Antibody Fv variants against the phosphocarrier protein HPr

The target was HPr from Halobacteria, a small phosphocarrier protein of the sugar phosphotransferase system. The site in question was a surface formed mainly by helices and the loops beside them.

Target sequence: MSSELERVVTVVPEAGLHARPAATFVETVTDADSDVQIAHATDDDDDLTPAASMIAVTSLGVEHGEEIRIVADGPDAAATLDALERVLTTPEDELGGENATATDADATTDTNA

Starting antibody: VH: EVQLVQSGAEVKKPGSSVKVSCKASGGIFADYIYSWVRQAPGQGLEWMGVILVSYDETNYAQKFQGRVTITADESTSTAYMELSSLRSEDTAVYYCARRDLYETFFESWGQGTLVTVSS VL: NFMLTQPHSVSESPGKTVTISCTRSSGSIGSNNVQWYQQRPGSAPTTVIYEYTKRPSGVPDRFSGSIDSSSNSASLTISGLKTEDEADYYCQSYDASADELVFGGGTKLTVL

Computed backbone of the complex, before any changes:
């Protein structure tokens, strides 16, 4: 059963919704079984943009500390919103660890003194 | 110095097609977004479309939908733009530009390719 | 769908400051990032400002960008004008309703 769900999230990464946080966000969207759209929290529904587009997401210009509105419609909408909120509320220095599975495997070298 | 090298100038007849190449060097080809922009003589810049190489996704300006095809060949690090059903008003310089997927600005532009459409 | 409107031309003397405006016709200028490009005669464009105010590496700090929500516009400001700054300047944004990049009409800067 598909449903349309909506969430407003404050962006935590210092780069905002740009660069690596934006790439992680878009990858999360493309892995989902839901259609995802986003806008600034103050924008109308007519301003919703596809969240599966790296160009659209980075062109939105969402900075650190700003709120975005996320609309997900599909069978996994709630889980998708949870995953996207996690991306948006995880500081940049922690974000790499969660999404760098190959890098995590390669980062077995220890910097202990 | 030049990271995007485009194919040479072309002269085409109305109703034909043109395919412009953009060979990239430096960096990993699939880590970039390639945009095509044209400029008619004495006119401004006009966006035609884009390819996201990693995602194999394209997006075209509505004006060119149905006439433009943008492709990429990772094995040769080359992006292509093909414009069909050429008209005299398609006479322009065609540019490719690239943007790192993880950065937010176009870092380089090709030198441009003049396409002249005349009978 | 929106348009970006720029003045057709501006001119100013070397050493002075010029500001080029880019006005968005509908929707907020703050909804989608604005880039600025410089195109010298006979050359390809180059990026001088991205995301309203940021400079790529190698662009002098006398180039600056700003945004003004009350006039619904972005601006490129060039201080300490040099003759080499004589070029066409284009702003560019993203139109979410069309899913397209949009360029302004361009501004010819003459340095007298």
């Amino acid at each position: 059963m598909s449903s349309e769900l909506e969430r407003v999230v404050t962006v935590v990464p210092e780069a905002g919704l740009h660069a690596r946080p934006a790439a992680t966000f878009v990858e999360t969207v493309t892995d989902a079984d839901s259609d995802v759209q986003i806008a600034h929290a103050t924008d109308d529904d007519d301003d919703l943009t596809p969240a599966a587009s790296m160009i659209a997401v980075t062109s939105l210009g969402v900075e650190h500390g700003e709120e975005i509105r996320i609309v997900a419609d599909g069978p996994d909408a709630a889980a998708t919103l949870d995953a996207l909120e996690r991306v948006l509320t995880t500081p940049e220095d922690e974000l790499g660890g969660e999404n760098a599975t190959a890098t995590d495997a390669d980062a077995t070298t220890d910097t202990n003194a | 110095e030049v990271q995007l090298v485009q194919s040479g100038a072309e002269v085409k007849k109305p109703g034909s097609s043109v395919k412009v190449s953009c060979k990239a060097s430096g960096g990993i080809f699939a880590d970039y977004i390639y945009s095509w922009v044209r400029q008619a003589p004495g006119q401004g810049l006009e966006w035609m479309g884009v390819i996201l190489v990693s995602y194999d996704e394209t997006n075209y300006a509505q004006k060119f939908q149905g006439r433009v095809t943008i492709t990429a060949d990772e094995s040769t690090s080359t992006a292509y733009m093909e414009l069909s059903s050429l008209r005299s008003e398609d006479t322009a310089v065609y540019y490719c530009a690239r943007r790192d997927l993880y950065e937010t600005f176009f870092e380089s532009w090709g030198q441009g390719t003049l396409v002249t459409v005349s009978s | 769908n929106f348009m970006l409107t720029q003045p057709h031309s501006v001119s100013e003397s070397p050493g002075k400051t010029v500001t080029i405006s880019c006005t968005r016709s509908s929707g907020s200028i703050g909804s989608n990032n604005v880039q600025w490009y410089q195109q010298r005669p006979g050359s390809a464009p180059t990026t001088v400002i991205y995301e309203y105010t940021k400079r790529p590496s190698g662009v002098p700090d006398r180039f600056s960008g700003s945004i003004d929500s009350s006039s619904n516009s972005a601006s490129l400001t060039i201080s300490g004008l040099k003759t080499e700054d004589e070029a066409d300047y284009y702003c560019q944004s993203y139109d979410a309703s069309a899913d397209e990049l949009v360029f302004g009409g361009g501004t010819k800067l003459t340095v007298l």

All structures and binding effects here were predictions, obtained by evaluating computer-modelled interfaces, and none was measured. Numbering runs sequentially along each chain, without an antibody numbering scheme. Each design was built on the running best and compared with it.

The first design combined heavy-chain E57→L in CDR-H2 with light-chain N32→E in CDR-L1. The starting antibody had no reliable placement on HPr, so neither old residue had assignable contacts. The pair gave a poorer predicted binder and was dropped. The variant could not be placed reliably either, which left no structural explanation.

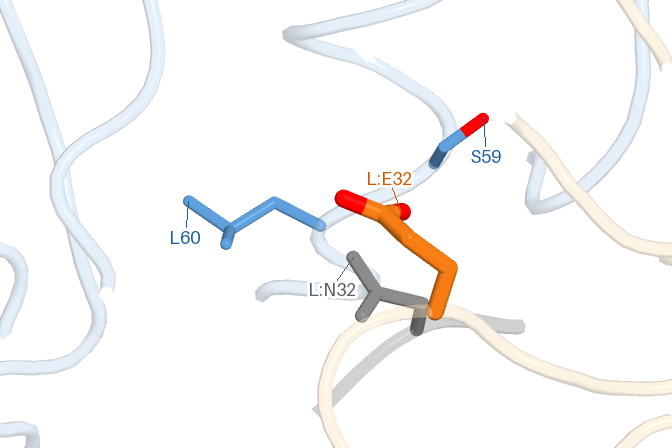
Light-chain N32→E with target S59 and L60, showing the old side chain in gray, the new one in orange and target residues in blue. The close-ups each come from a single predicted structure, whose polar contacts are dashed; the discussion ignores those that don't recur across predictions.

Light-chain Y94→H changed a CDR-L3 tyrosine whose contacts were likewise unknown. This design was a better predicted binder and became the running best. The complex now had a defined pose, in which the histidine just brushed target T49. A smaller, more polar ring may have been easier to accommodate, though so faint a contact explained little.

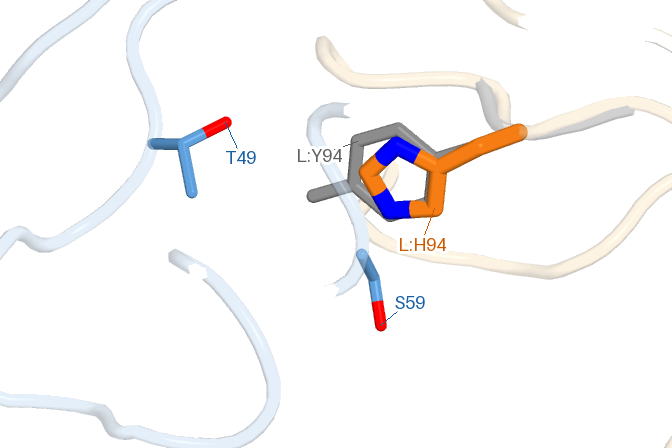
Light-chain Y94→H with target T49 and S59, the earlier antibody superimposed on the new pose.

Next came heavy-chain T104→Y in CDR-H3 with light-chain D99→Y in CDR-L3. The threonine had grazed target H18 and T58, and the aspartate had grazed target A56. The result was expected to be a weaker binder, and neither mutation was kept. Its pose was no longer dependable. Tyrosine may have been too bulky at one or both positions, but the two effects could not be separated.

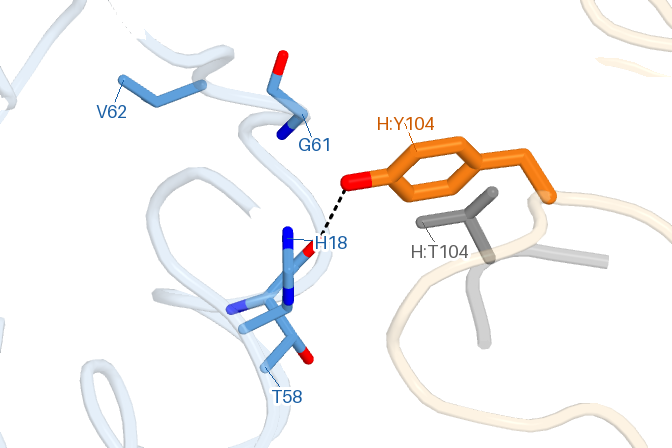
Heavy-chain T104→Y with target H18, T58, G61 and V62.

Light-chain D99→I replaced that same aspartate at the edge of target A56, this time alone. It made a far better predicted binder and was carried forward. The isoleucine lay against target I55 and A56. Elsewhere, light-chain K54 gained a salt bridge to target E63, light-chain H94 settled against target S59, and the backbone of light-chain A96 hydrogen-bonded to target T49. Burying a carboxylate beside nonpolar side chains is costly, so a branched hydrocarbon probably suited this patch much better and helped seat the rest of the light chain.

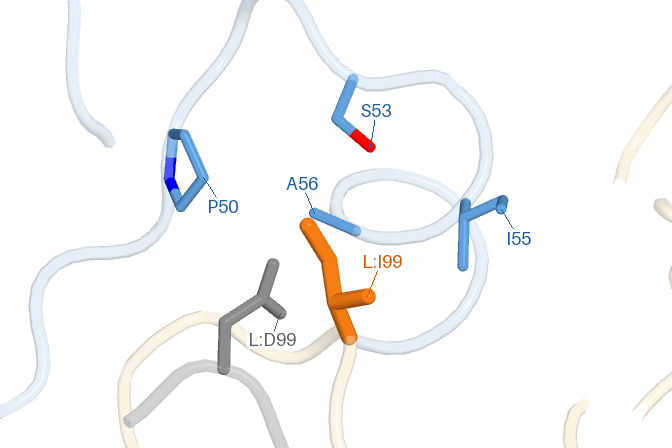
Light-chain D99→I with target P50, S53, I55 and A56, the earlier antibody superimposed on the new pose.

Heavy-chain Y55→W in CDR-H2 was paired with heavy-chain E103→Y in CDR-H3. The old tyrosine had rested on target M54, while the glutamate had only skimmed target T58. Expected to be a stronger binder, this design took over as the running best. The tryptophan kept target M54 and also reached A23, V26 and E27 on a target helix, whereas the new tyrosine had no lasting contact. Heavy-chain L101 and T104 closed onto target T58 and S59, respectively. The larger indole ring plausibly helped by covering more surface, but removing the glutamate's charge could also have mattered, and neither mutation was tested alone.

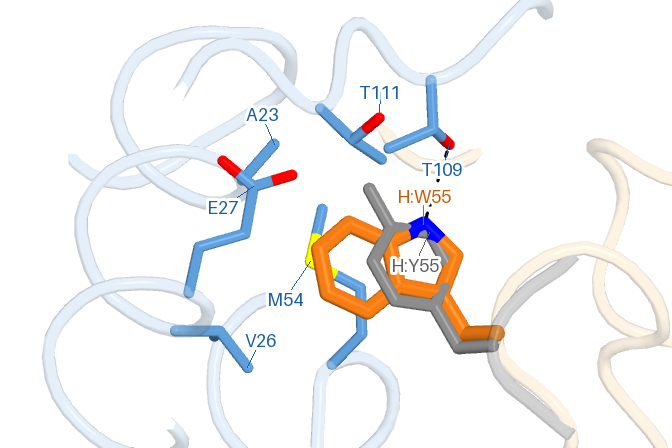
Heavy-chain Y55→W with target A23, V26, E27, M54, T109 and T111, the earlier antibody superimposed on the new pose.

Another design joined heavy-chain Y32→I in CDR-H1 to heavy-chain T104→H. The tyrosine had no persistent contact with HPr, and the threonine sat against target S59. This was a poorer predicted binder and was set aside. The isoleucine found no partner, the histidine only grazed target E63, and the pose moved. Light-chain I99 gained target P50, but heavy-chain I33 left target I55, and heavy-chain R99 lost its hydrogen bonds to target I55 and T58. The histidine ring may have displaced CDR-H3, although the CDR-H1 mutation could also have been responsible.

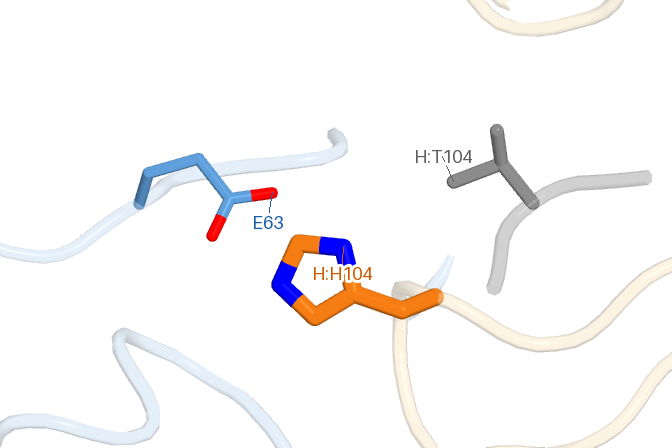
Heavy-chain T104→H with target E63, the earlier antibody superimposed on the new pose.

Heavy-chain E57→L then returned, alongside light-chain H94→S. The glutamate had lain along target S53, M54 and I55, hydrogen-bonding to the serine and to the backbone of the other two. The histidine had leaned on target S59. The design was expected to be a far weaker binder, so the running best stood. No trustworthy pose remained. Leucine's side chain cannot accept hydrogen bonds, which made loss of that network a likely cause, though shrinking the histidine may have contributed.

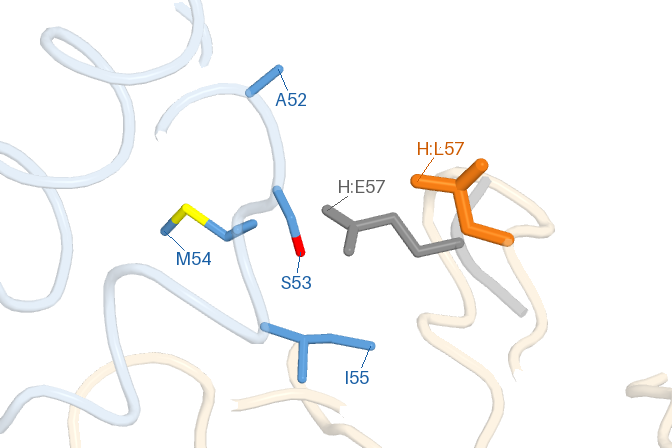
Heavy-chain E57→L with target A52, S53, M54 and I55, the variant superimposed on the earlier pose.

Light-chain A96→S added a hydroxyl to a CDR-L3 residue that touched target D47 and hydrogen-bonded through its backbone to target T49. Predicted binding was about the same, and the running best kept its alanine. Serine preserved both contacts, while light-chain H94 gained a hydrogen bond to the backbone of target S59. Either small side chain could presumably support an interaction made through the main chain.

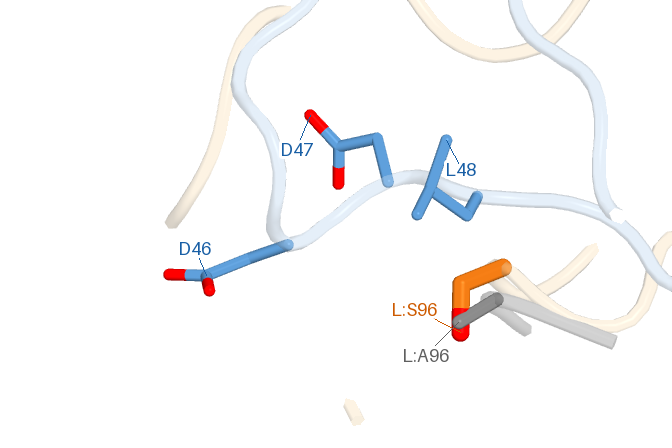
Light-chain A96→S with target D46, D47 and L48.

Heavy-chain L52→V shortened a CDR-H2 side chain that had nestled against target M54 and I55. It produced a far poorer predicted binder and was not kept. Valine reached only target I55, and the pose shifted. Heavy-chain I33 and R99 lost their respective packing and hydrogen bond with target I55, and heavy-chain L101 came off target T58. Valine branches right next to the backbone, and that shape may have disturbed the seating of the heavy chain more than the lost contact itself did.

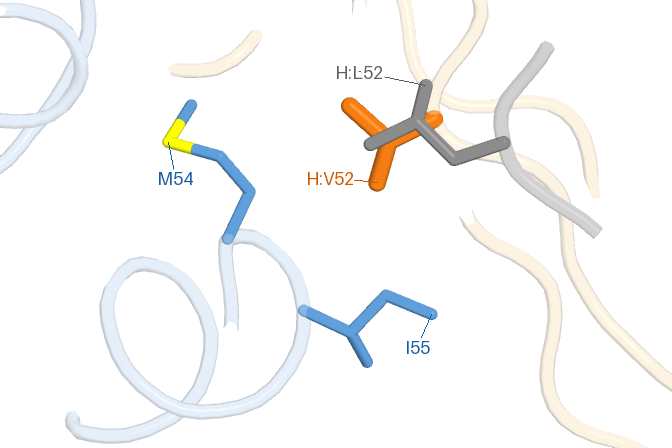
Heavy-chain L52→V with target M54 and I55.

In CDR-H3, heavy-chain R99→A replaced an arginine that hydrogen-bonded to target T58, S59 and the backbone of I55. This variant was expected to be a much weaker binder, and the arginine stayed. The antibody could no longer be positioned with confidence. Alanine has neither the reach nor the donor groups of arginine, so the mutation probably removed a central polar anchor.

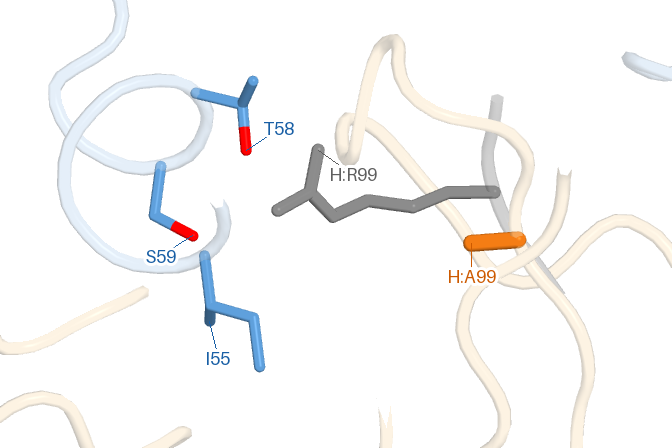
Heavy-chain R99→A with target I55, T58 and S59.

Light-chain E51→N neutralized a CDR-L2 glutamate lying near another negative charge, target E63. The design was a comparable predicted binder and did not replace the running best. Asparagine made only glancing contact with target E63, and the pose changed. The backbone of light-chain S31 bonded to target H40, and light-chain H94 and A96 gained contacts with target S59. Meanwhile, heavy-chain L101, Y102 and T104 lost interactions with target T58, H18 and S59, respectively. Any relief of repulsion may have been offset by those CDR-H3 losses.

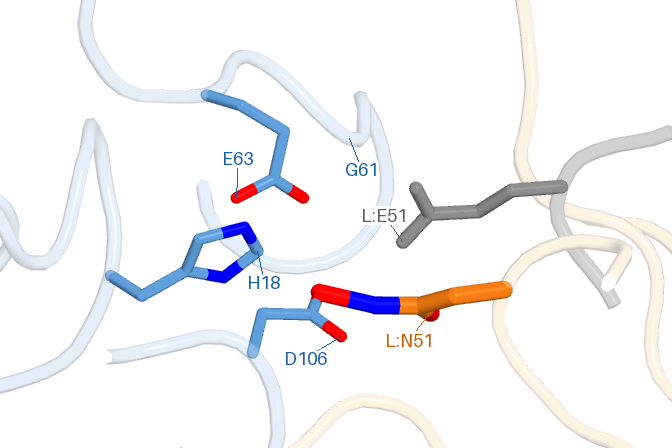
Light-chain E51→N with target H18, G61, E63 and D106.

Light-chain A96→S was tried again, now with light-chain L101→V in the same loop. The alanine had contacted target D47 and T49, while the leucine had no regular partner on HPr. Together they gave a better predicted binder, which became the running best. In a shifted pose, the serine lay against target T49 and L60 and hydrogen-bonded to target S59, while the valine made no stable contact. Light-chain S31 gained a backbone hydrogen bond to target H40, and light-chain I99 reached target P50. In exchange, light-chain N33 lost its bond to the backbone of target L60, light-chain K54 lost its salt bridge, and heavy-chain R99 traded its hydrogen bond with target S59 for packing. Since serine alone had been neutral, the valine probably acted indirectly, perhaps by reshaping CDR-L3 so that the hydroxyl found a partner.

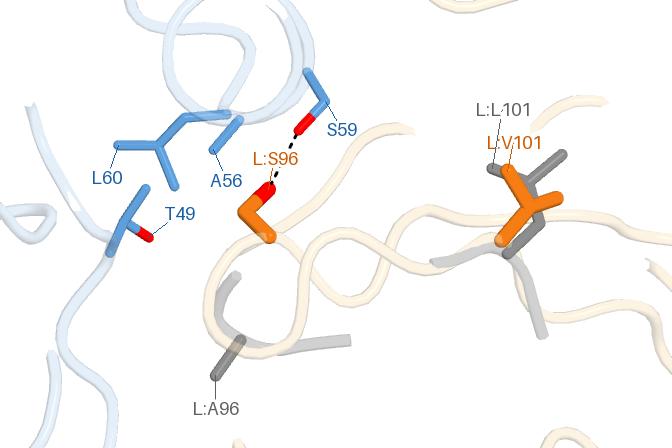
Light-chain A96→S and L101→V with target T49, A56, S59 and L60, the earlier antibody superimposed on the new pose.

Light-chain Y50→T altered a framework residue that just reached target A113. Expected binding was essentially unchanged, and the mutation was not retained. Threonine had no consistent contact with HPr, suggesting that the marginal touch at the target's C-terminus had contributed little.

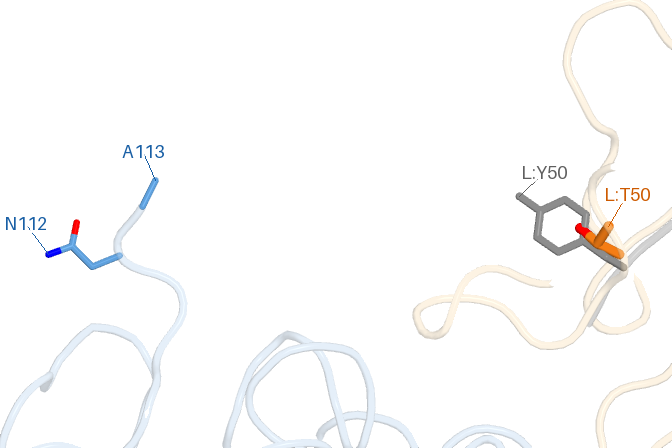
Light-chain Y50→T with target N112 and A113.

Heavy-chain L52→G removed the side chain that still rested on target M54 and I55. The result was a similar predicted binder, leaving the running best in place. Glycine scarcely met target I55, heavy-chain W55 lost target A23, V26 and E27, and heavy-chain Y102 gained target A15. These contacts did not explain why glycine was tolerated. Its flexibility may have allowed an adjustment that valine hindered, but the two were also tested on different backgrounds.

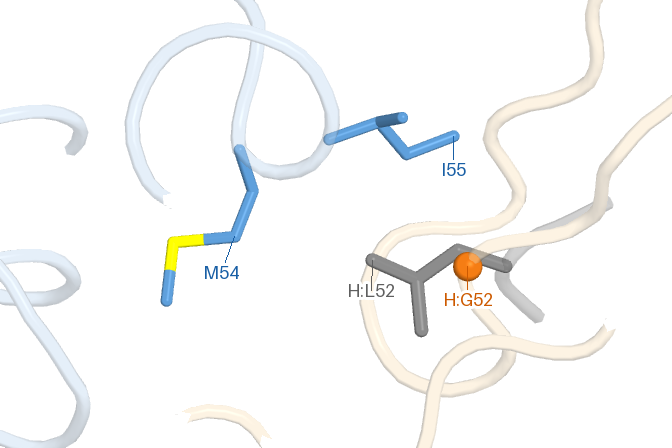
Heavy-chain L52→G with target M54 and I55.

The overall best design carried heavy-chain Y55→W and E103→Y with light-chain Y94→H, A96→S, D99→I and L101→V. It was a far better predicted binder than the start, with a confidently modelled interface.

Its sequence: VH: EVQLVQSGAEVKKPGSSVKVSCKASGGIFADYIYSWVRQAPGQGLEWMGVILVSWDETNYAQKFQGRVTITADESTSTAYMELSSLRSEDTAVYYCARRDLYYTFFESWGQGTLVTVSS VL: NFMLTQPHSVSESPGKTVTISCTRSSGSIGSNNVQWYQQRPGSAPTTVIYEYTKRPSGVPDRFSGSIDSSSNSASLTISGLKTEDEADYYCQSHDSSAIEVVFGGGTKLTVL

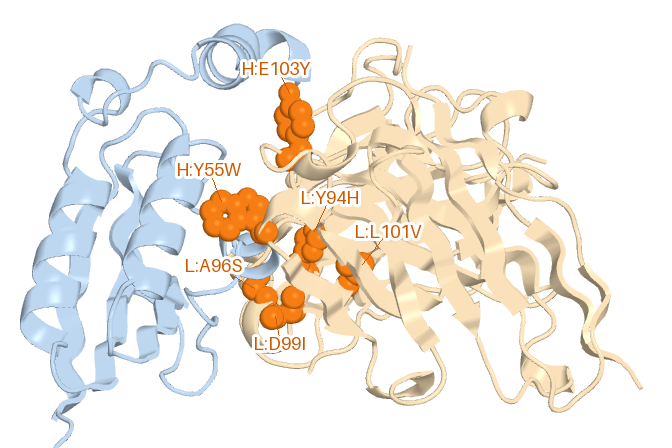
The whole final complex, with HPr in pale blue, the antibody in pale orange and the side chains that differ from the start as orange spheres.

For this target, the predictions favored nonpolar cover over target M54, I55 and A56. The clearest case was an aliphatic side chain in place of an acid at light-chain position 99. Heavy-chain I33, V50, L52 and L101 shared that patch, and the large aromatic ring of heavy-chain W55, introduced together with Y103, extended the cover to a neighboring helix. They also favored hydrogen-bonding groups around the patch: a long donor at heavy-chain R99 and, on less direct evidence, a carboxylate at heavy-chain E57. Near target S59, the preference was for modestly sized polar residues, namely light-chain H94 and, when accompanied by light-chain V101, light-chain S96.

The predictions argued against truncating heavy-chain R99 and against valine at heavy-chain position 52, although leucine there was not indispensable. Leucine at heavy-chain position 57 and rings at heavy-chain position 104 also looked unfavorable, but were seen only in paired mutations. Removing the like charge near target E63 or trimming the framework contact with target A113 brought no predicted gain.